# Mutating a nanobody against a Ycf48/Hcf136-like domain

## The starting design

The starting design is a nanobody (VHH) set against a photosynthesis system II assembly factor Ycf48/Hcf136-like domain-containing protein from Anaerolineae. All structures and binding effects here are computed, not measured.

Target: MLSLAISPHFAGDGILLAGTEANGLFRSDDRGRTWTRLGQEVIAGAVNSILLSPQFPTSADVLAMTGDELFVSRDGGQTWSQWATELNLAEGLAAVAAPQGLAPGAPLLVGLLDGRVLYS

Starting nanobody: QVQLVESGGGLVQAGGSLRLSCAASGFTDSVVSTGWYRQAPGKEREFVAAIGLFFDDTYYADSVKGRFTISRDNAKNTVYLQMNSLKPEDTAVYYCAVSRGLPSEDESDYAYWGQGTQVTVSS

Modelled complex:
């Protein structure tokens, strides 16, 4: 399953991110012509959802959802840390939403594979 | 920057099989697709097969369809070419190459190339 996130300013900056079913996360700065793998040391396997800050790329926040983890980058995908670690995500992730964007402290809605919805 | 090492070539009788390997090291973050090409003496280099990371999609030259299989081991950064039912006309130096873009038959889209491995198929 491929996920895709496009910069809100794509027409001018050509930036998009792609999550692959088995090979992690990639970024393009040239409208998908060439790609670079991101977060290879910490993000592996499936990346099922990607959220970009509404202010991207000025605010360079990115959220990546794997099968059971949430990762955030504050530098456009160059470095990553775990987010929402206080939540028990062991049942697996189905969906994530960020109704107020991705700034530190912003709430997340997290849907699990068992049907629960958690709020962070 | 990306270093590619082919292995698995050799001499084999017609009808036989070989498995080639292409191991990538170095700055592998820029490896999005991997292709195999071959060049027989006195001939132009030709496309054999390619595989992409995004969809695990595979592509084959008509001359090898049904006989060759390209695959990838994600954990080892290694791409394989399983060659079955080999024919004397498969004799060539086989090169692997990697691209930062989606799989392509156009060799100019591939930024990094291996040194090649010889495959010789005797009749």
């Amino acid at each position: 399953m491929l996920s895709l996130a496009i910069s809100p300013h794509f027409a001018g900056d050509g930036i998009l991110l792609a999550g692959t079913e088995a090979n992690g996360l990639f970024r393009s700065d040239d409208r998908g012509r060439t790609w670079t793998r991101l977060g290879q040391e910490v993000i592996a396997g499936a990346v099922n959802s990607i959220l970009l800050s509404p202010q991207f790329p000025t605010s360079a926040d990115v959220l990546a959802m794997t099968g059971d983890e949430l990762f955030v980058s504050r530098d456009g995908g160059q470095t990553w840390s775990q987010w929402a670690t206080e939540l028990n995500l062991a049942e697996g992730l189905a969906a994530v939403a960020a109704p107020q964007g991705l700034a530190p402290g912003a709430p997340l809605l997290v849907g699990l594979l068992d049907g629960r919805v958690l709020y962070s | 920057q990306v270093q590619l090492v082919e292995s698995g070539g050799g001499l084999v009788q017609a009808g036989g099989s070989l498995r080639l390997s292409c191991a990538a090291s170095g700055f592998t973050d820029s490896v999005v697709s991997t292709g195999w090409y071959r060049q027989a003496p006195g001939k132009e280099r030709e496309f054999v097969a390619a595989i992409g990371l995004f969809f695990d999609d595979t592509y084959y030259a008509d001359s090898v369809k049904g006989r060759f299989t390209i695959s990838r081991d994600n954990a080892k950064n290694t791409v394989y070419l399983q060659m079955n039912s080999l024919k004397p006309e498969d004799t060539a130096v086989y090169y692997c190459a990697v691209s930062r873009g989606l799989p392509s038959e156009d060799e100019s889209d591939y930024a990094y190339w291996g040194q090649g491995t010889q495959v010789t198929v005797s009749s």

Numbering is sequential along each chain, not by an antibody scheme.

In CDR1, Asp29 hydrogen-bonds backbone to backbone with target Arg37, and Val32 rests on target Trp35. In CDR2, Leu53 contacts target Asn23 and Phe26, while Phe54 lies against target Ala18, Thr20, Phe26 and Trp35. Framework Asn74 hydrogen-bonds to target Asn23. In CDR3, Arg100 leans on target Thr34 and pairs backbones with target Trp35.

Each variant is built on the reference, the best design so far. Mutations are always in the nanobody.

## Aspartate 29 to leucine

This variant is predicted to bind worse. Position 29 loses its backbone bond to target Arg37, the pose shifts, and Val32 leaves target Trp35. Leucine could make the same backbone bond, so its effect is probably indirect, through loop shape.

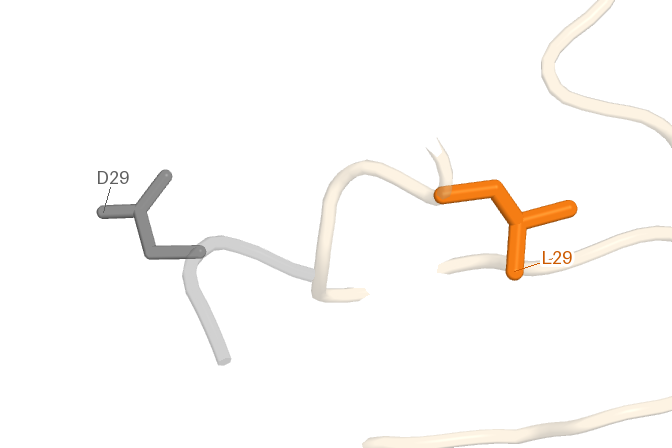
Aspartate 29 to leucine, with the old binder laid onto the new pose; old side chains are gray, new ones orange and target residues blue, though none is close enough here. In every panel, a dashed line is a polar contact in that particular model; the text goes by what most predictions agree on, which may be fewer bonds.

## Phenylalanine 54 to histidine, glycine 101 to arginine

The pair hurts predicted binding badly, leaving no reliable pose. Histidine brings polarity to a largely nonpolar patch, and arginine replaces a glycine that grazes target Arg33. Either could be responsible.

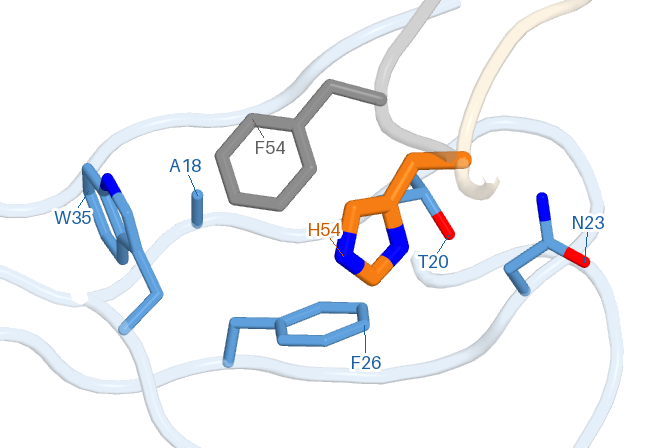
Phenylalanine 54 to histidine, laid onto the earlier pose, with target Asn23, Phe26 and Trp35.

## Phenylalanine 55 to asparagine

Binding is expected to stay about level with the reference. Phe55 has no steady contact and Asn55 only brushes target Met1, so little is at stake.

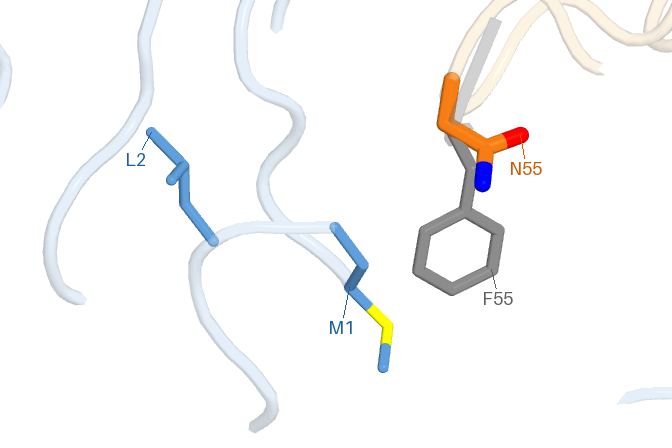
Phenylalanine 55 to asparagine, with target Met1 and Leu2.

## Threonine 28 to arginine, phenylalanine 54 to asparagine

This variant is predicted to bind far worse, without a dependable pose. Thr28 has no steady contact to lose, so a polar amide replacing the ring against target Phe26 and Trp35 is the likelier, though unisolated, cause.

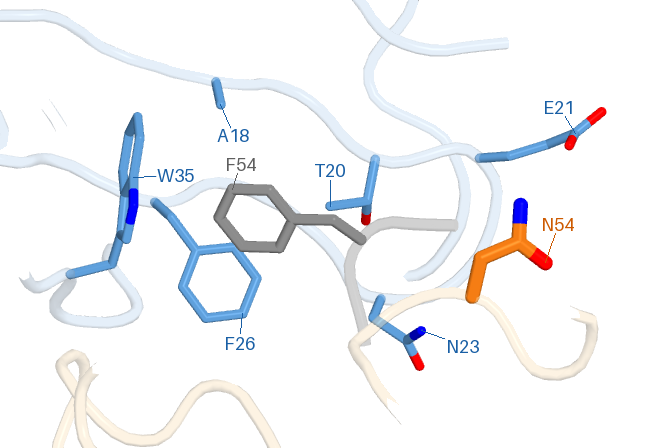
Phenylalanine 54 to asparagine, laid onto the earlier pose, with target Thr20, Phe26 and Trp35.

## Valine 32 to tyrosine

The change is roughly neutral for predicted binding. Tyr32 gives up valine's contact with target Trp35, and Asp29 loses its backbone bond. Val31 settles against target Arg37, perhaps compensating.

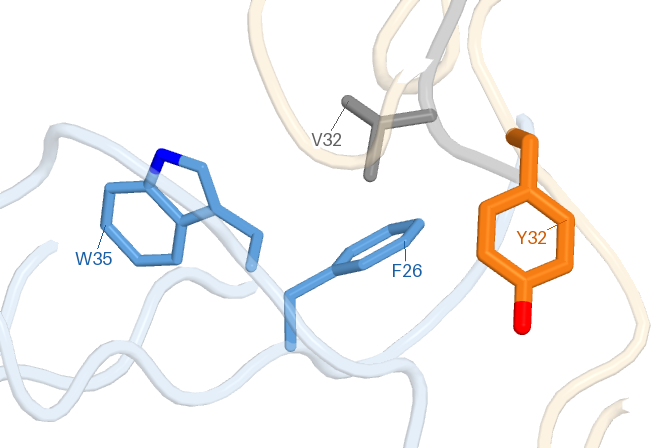
Valine 32 to tyrosine, with target Phe26 and Trp35.

## Phenylalanine 54 to proline

Binding is expected to fall. Proline keeps target Ala18 and Trp35 but loses Thr20 and Phe26. Neighboring Leu53 also loses its backbone bond to target Asn23, possibly because proline constrains the loop.

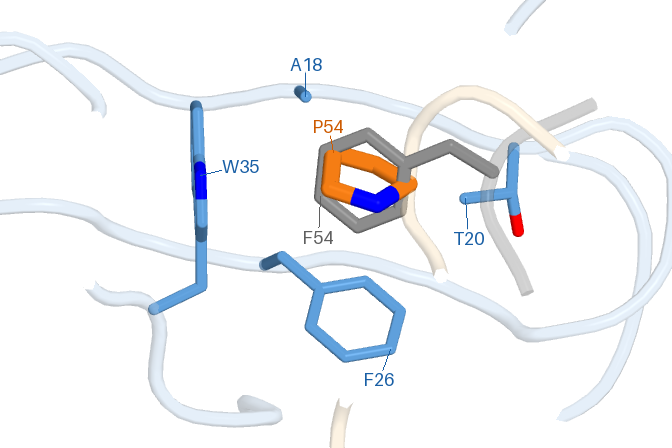
Phenylalanine 54 to proline, with target Ala18, Thr20, Phe26 and Trp35.

## Phenylalanine 54 to valine

This variant is predicted to bind better and becomes the reference. Valine lets go of target Ala18 and Thr20 but keeps Phe26 and Trp35, while Asp56 approaches the like-charged target Glu21. The contacts alone do not explain the gain; a compact hydrophobe may simply fit the aromatic pair more comfortably.

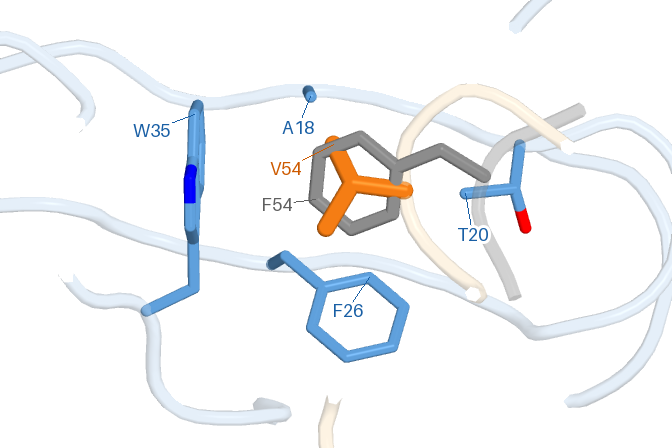
Phenylalanine 54 to valine, with target Ala18, Thr20, Phe26 and Trp35.

## Aspartate 29 to glutamate, arginine 100 to phenylalanine

The pair hurts predicted binding. Glu29 loses the bond to target Arg37 and merely skims Thr36. Phe100 keeps the backbone pairing with target Trp35 but comes off Thr34. Either loss could matter.

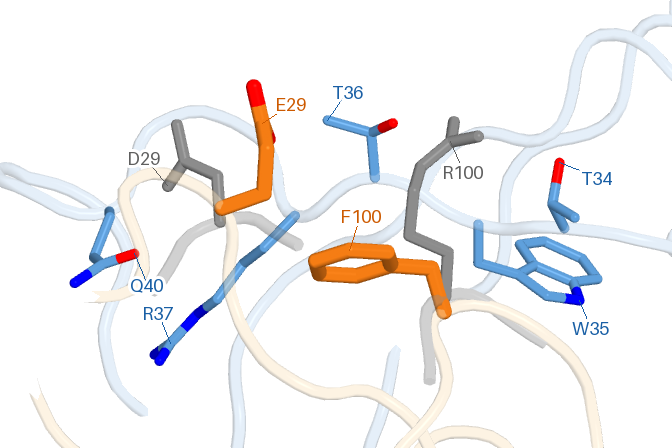
Aspartate 29 to glutamate and arginine 100 to phenylalanine, with target Thr34 through Arg37 and Gln40.

## Phenylalanine 27 to tyrosine, arginine 100 to leucine

Binding is expected to decrease. Neither ring at position 27 makes steady contact, and Leu100 preserves arginine's contacts with target Thr34 and Trp35. The visible loss is elsewhere, in Asp29's bond to target Arg37.

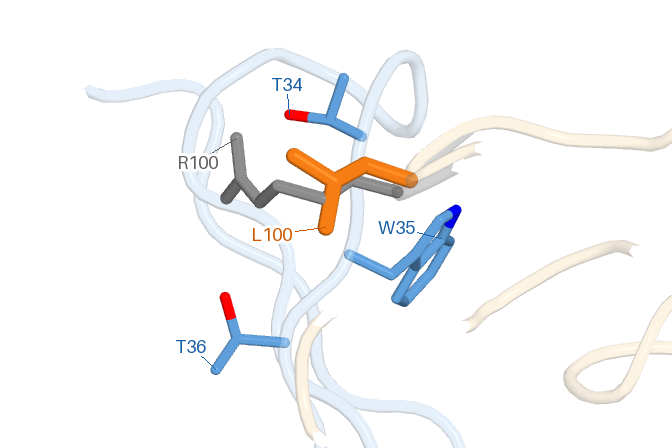
Arginine 100 to leucine, with target Thr34, Trp35 and Thr36.

## Arginine 100 to leucine

On its own, this mutation is predicted to bind worse, so Tyr27 is not needed for a decline. The contacts give no clear reason: those at position 100 persist, and Asp56 gains a bond to the target Met1 backbone. Arginine's charge or hydrogen-bonding capacity may matter.

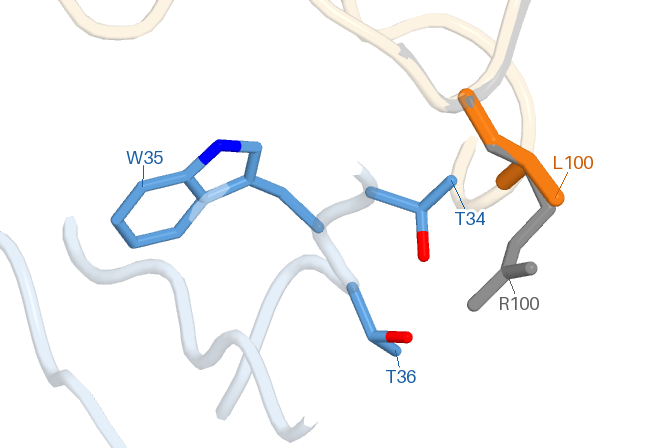
Arginine 100 to leucine alone, with target Thr34, Trp35 and Thr36.

## Valine 32 to tyrosine, arginine 100 to glutamate

The pair sharply hurts predicted binding, and no trustworthy pose emerges. Tyr32 was tolerated earlier, which casts suspicion on the charge reversal beside target Thr34 and Trp35, although that earlier design still carried Phe54.

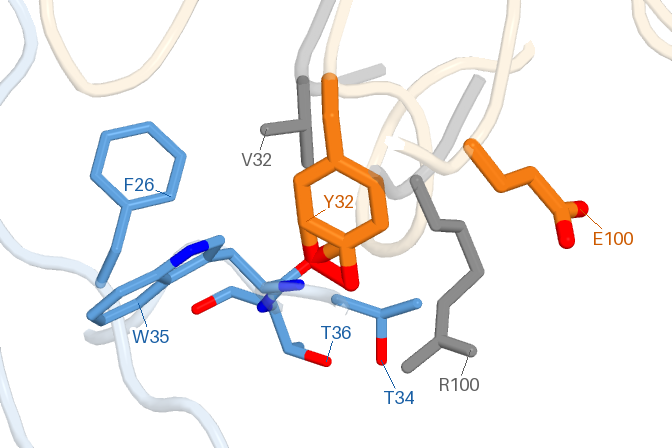
Valine 32 to tyrosine and arginine 100 to glutamate, with target Phe26, Thr34, Trp35 and Thr36.

## Leucine 53 to phenylalanine, valine 54 to histidine

Binding is expected to drop steeply, with no credible pose. Both original residues lie on target Phe26, where added rings could bring crowding or unwelcome polarity. Histidine 54 again accompanies a collapse, but is not tested alone.

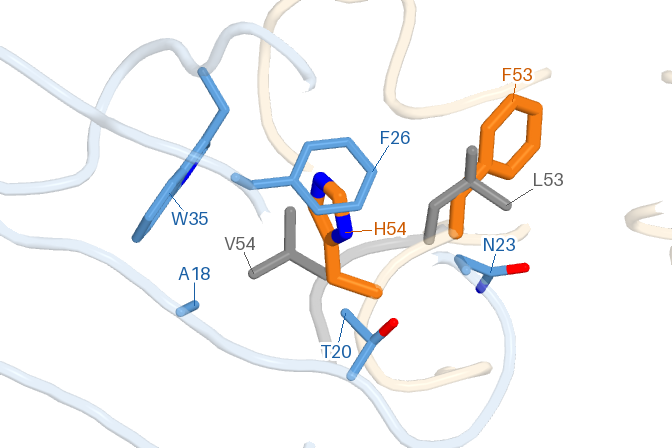
Leucine 53 to phenylalanine and valine 54 to histidine, laid onto the earlier pose, with target Asn23, Phe26 and Trp35.

## Aspartate 29 to phenylalanine, valine 54 to alanine

This variant is predicted to bind far worse and finds no settled pose. Alanine may be too small to cover target Phe26 and Trp35, while phenylalanine may disturb the backbone pairing with target Arg37.

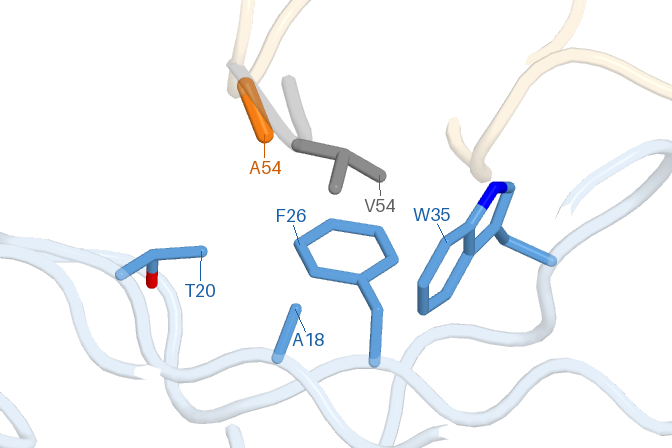
Valine 54 to alanine, with target Ala18, Thr20, Phe26 and Trp35.

## Aspartate 29 to serine, serine 30 to glutamate

The pair helps predicted binding and joins Val54 in the reference. Ser29 keeps the backbone bond to target Arg37, nestles against that residue, and bonds through its backbone to target Gln40. Position 30 still has no steady contact. New hydrogen bonds also link Thr28 to target Gln40, Arg72 to target Asn23, and Arg100 to the target Trp35 backbone. The loop may seat better, though neither mutation can be credited alone.

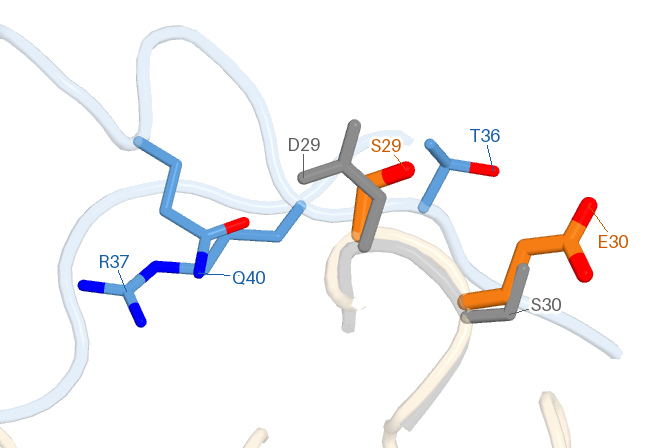
Aspartate 29 to serine and serine 30 to glutamate, with target Thr36, Arg37 and Gln40.

## Leucine 53 to methionine, aspartate 56 to glutamate

Binding is expected to increase, and both mutations enter the reference. Flexible Met53 keeps leucine's contacts and also reaches target Arg37. Glu56 trades aspartate's bond to target Asn23 for bonds to the backbone of target Met1, Glu21 and Ala22, and lies against Thr20 and Glu21. Together, these gains apparently outweigh the lingering like charge of target Glu21 and the loss of Arg72's bond.

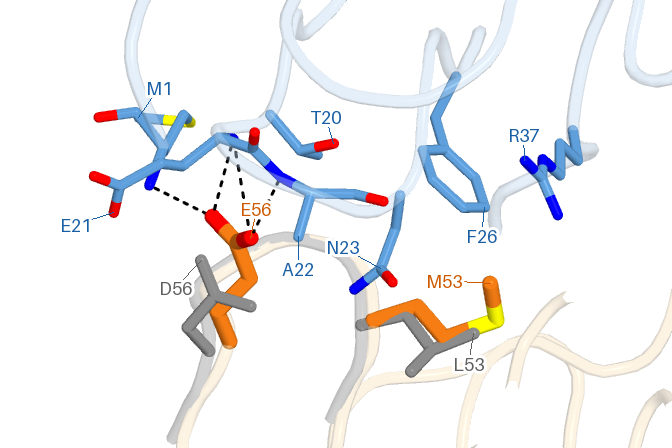
Leucine 53 to methionine and aspartate 56 to glutamate, with target Met1, Thr20 through Asn23, Phe26 and Arg37.

## Threonine 28 to valine

This variant is predicted to bind about the same, so Thr28 stays. Valine has a similar shape but no hydroxyl, and the hydrogen bond to target Gln40 fades to a faint touch. That bond seems to contribute little.

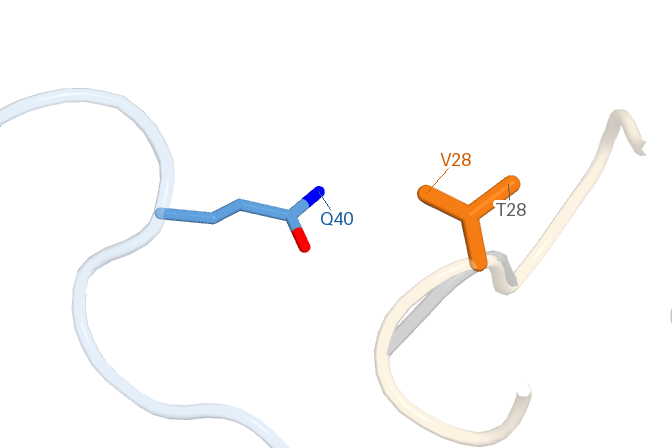
Threonine 28 to valine, with target Gln40.

## Glycine 101 to isoleucine, leucine 102 to tyrosine

The pair hurts predicted binding. Ile101 presses on target Thr34, which glycine only grazes, but Tyr102 loses leucine's light contacts with target Gly32, Arg33 and Trp35. Val32 also leaves target Phe26. Added bulk may unsettle the fit.

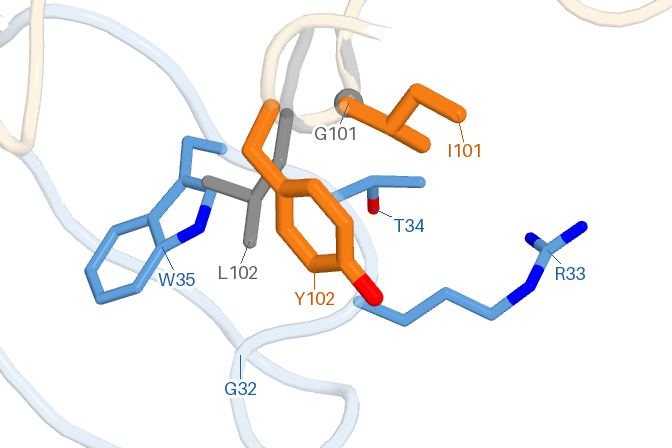
Glycine 101 to isoleucine and leucine 102 to tyrosine, with target Gly32 through Trp35.

## The resulting design

The best design carries Ser29, Glu30, Met53, Val54 and Glu56. It is predicted to bind far better than the start, with a confidently modelled interface.

Final nanobody: QVQLVESGGGLVQAGGSLRLSCAASGFTSEVVSTGWYRQAPGKEREFVAAIGMVFEDTYYADSVKGRFTISRDNAKNTVYLQMNSLKPEDTAVYYCAVSRGLPSEDESDYAYWGQGTQVTVSS

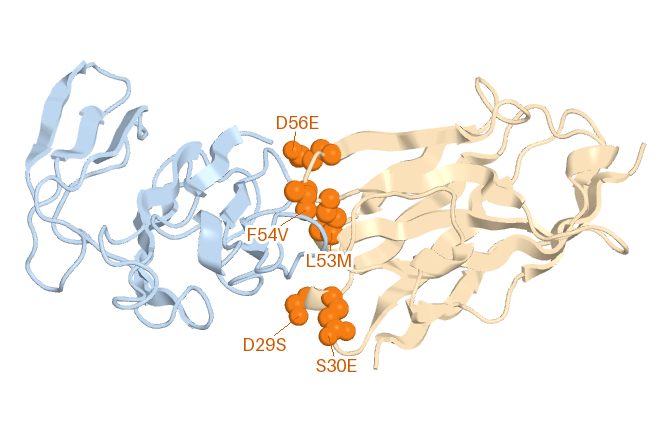
The final complex, with the target pale blue, the binder pale orange and mutated side chains as orange spheres.

## What this target wants

The predictions favor covering target Phe26 and Trp35 with medium-sized hydrophobes, here nanobody Val32, Met53 and Val54. At position 54, valine outperforms phenylalanine, which outperforms proline. Histidine, asparagine and alanine there appear only in pairs that collapse.

Around this patch, the predictions favor hydrogen bonds to target backbone: small, polar Ser29 (alongside Glu30) at target Arg37, the longer acid Glu56 (alongside Met53) at target Met1, Glu21 and Ala22, and Arg100 at target Trp35. Arg100 also bonds to target Thr36, and Asn74 to target Ala22 and Asn23.

Positions 28 and 55 tolerate valine and asparagine, respectively. The models argue against replacing Arg100, placing large hydrophobes at position 29, or enlarging positions 101 and 102 together.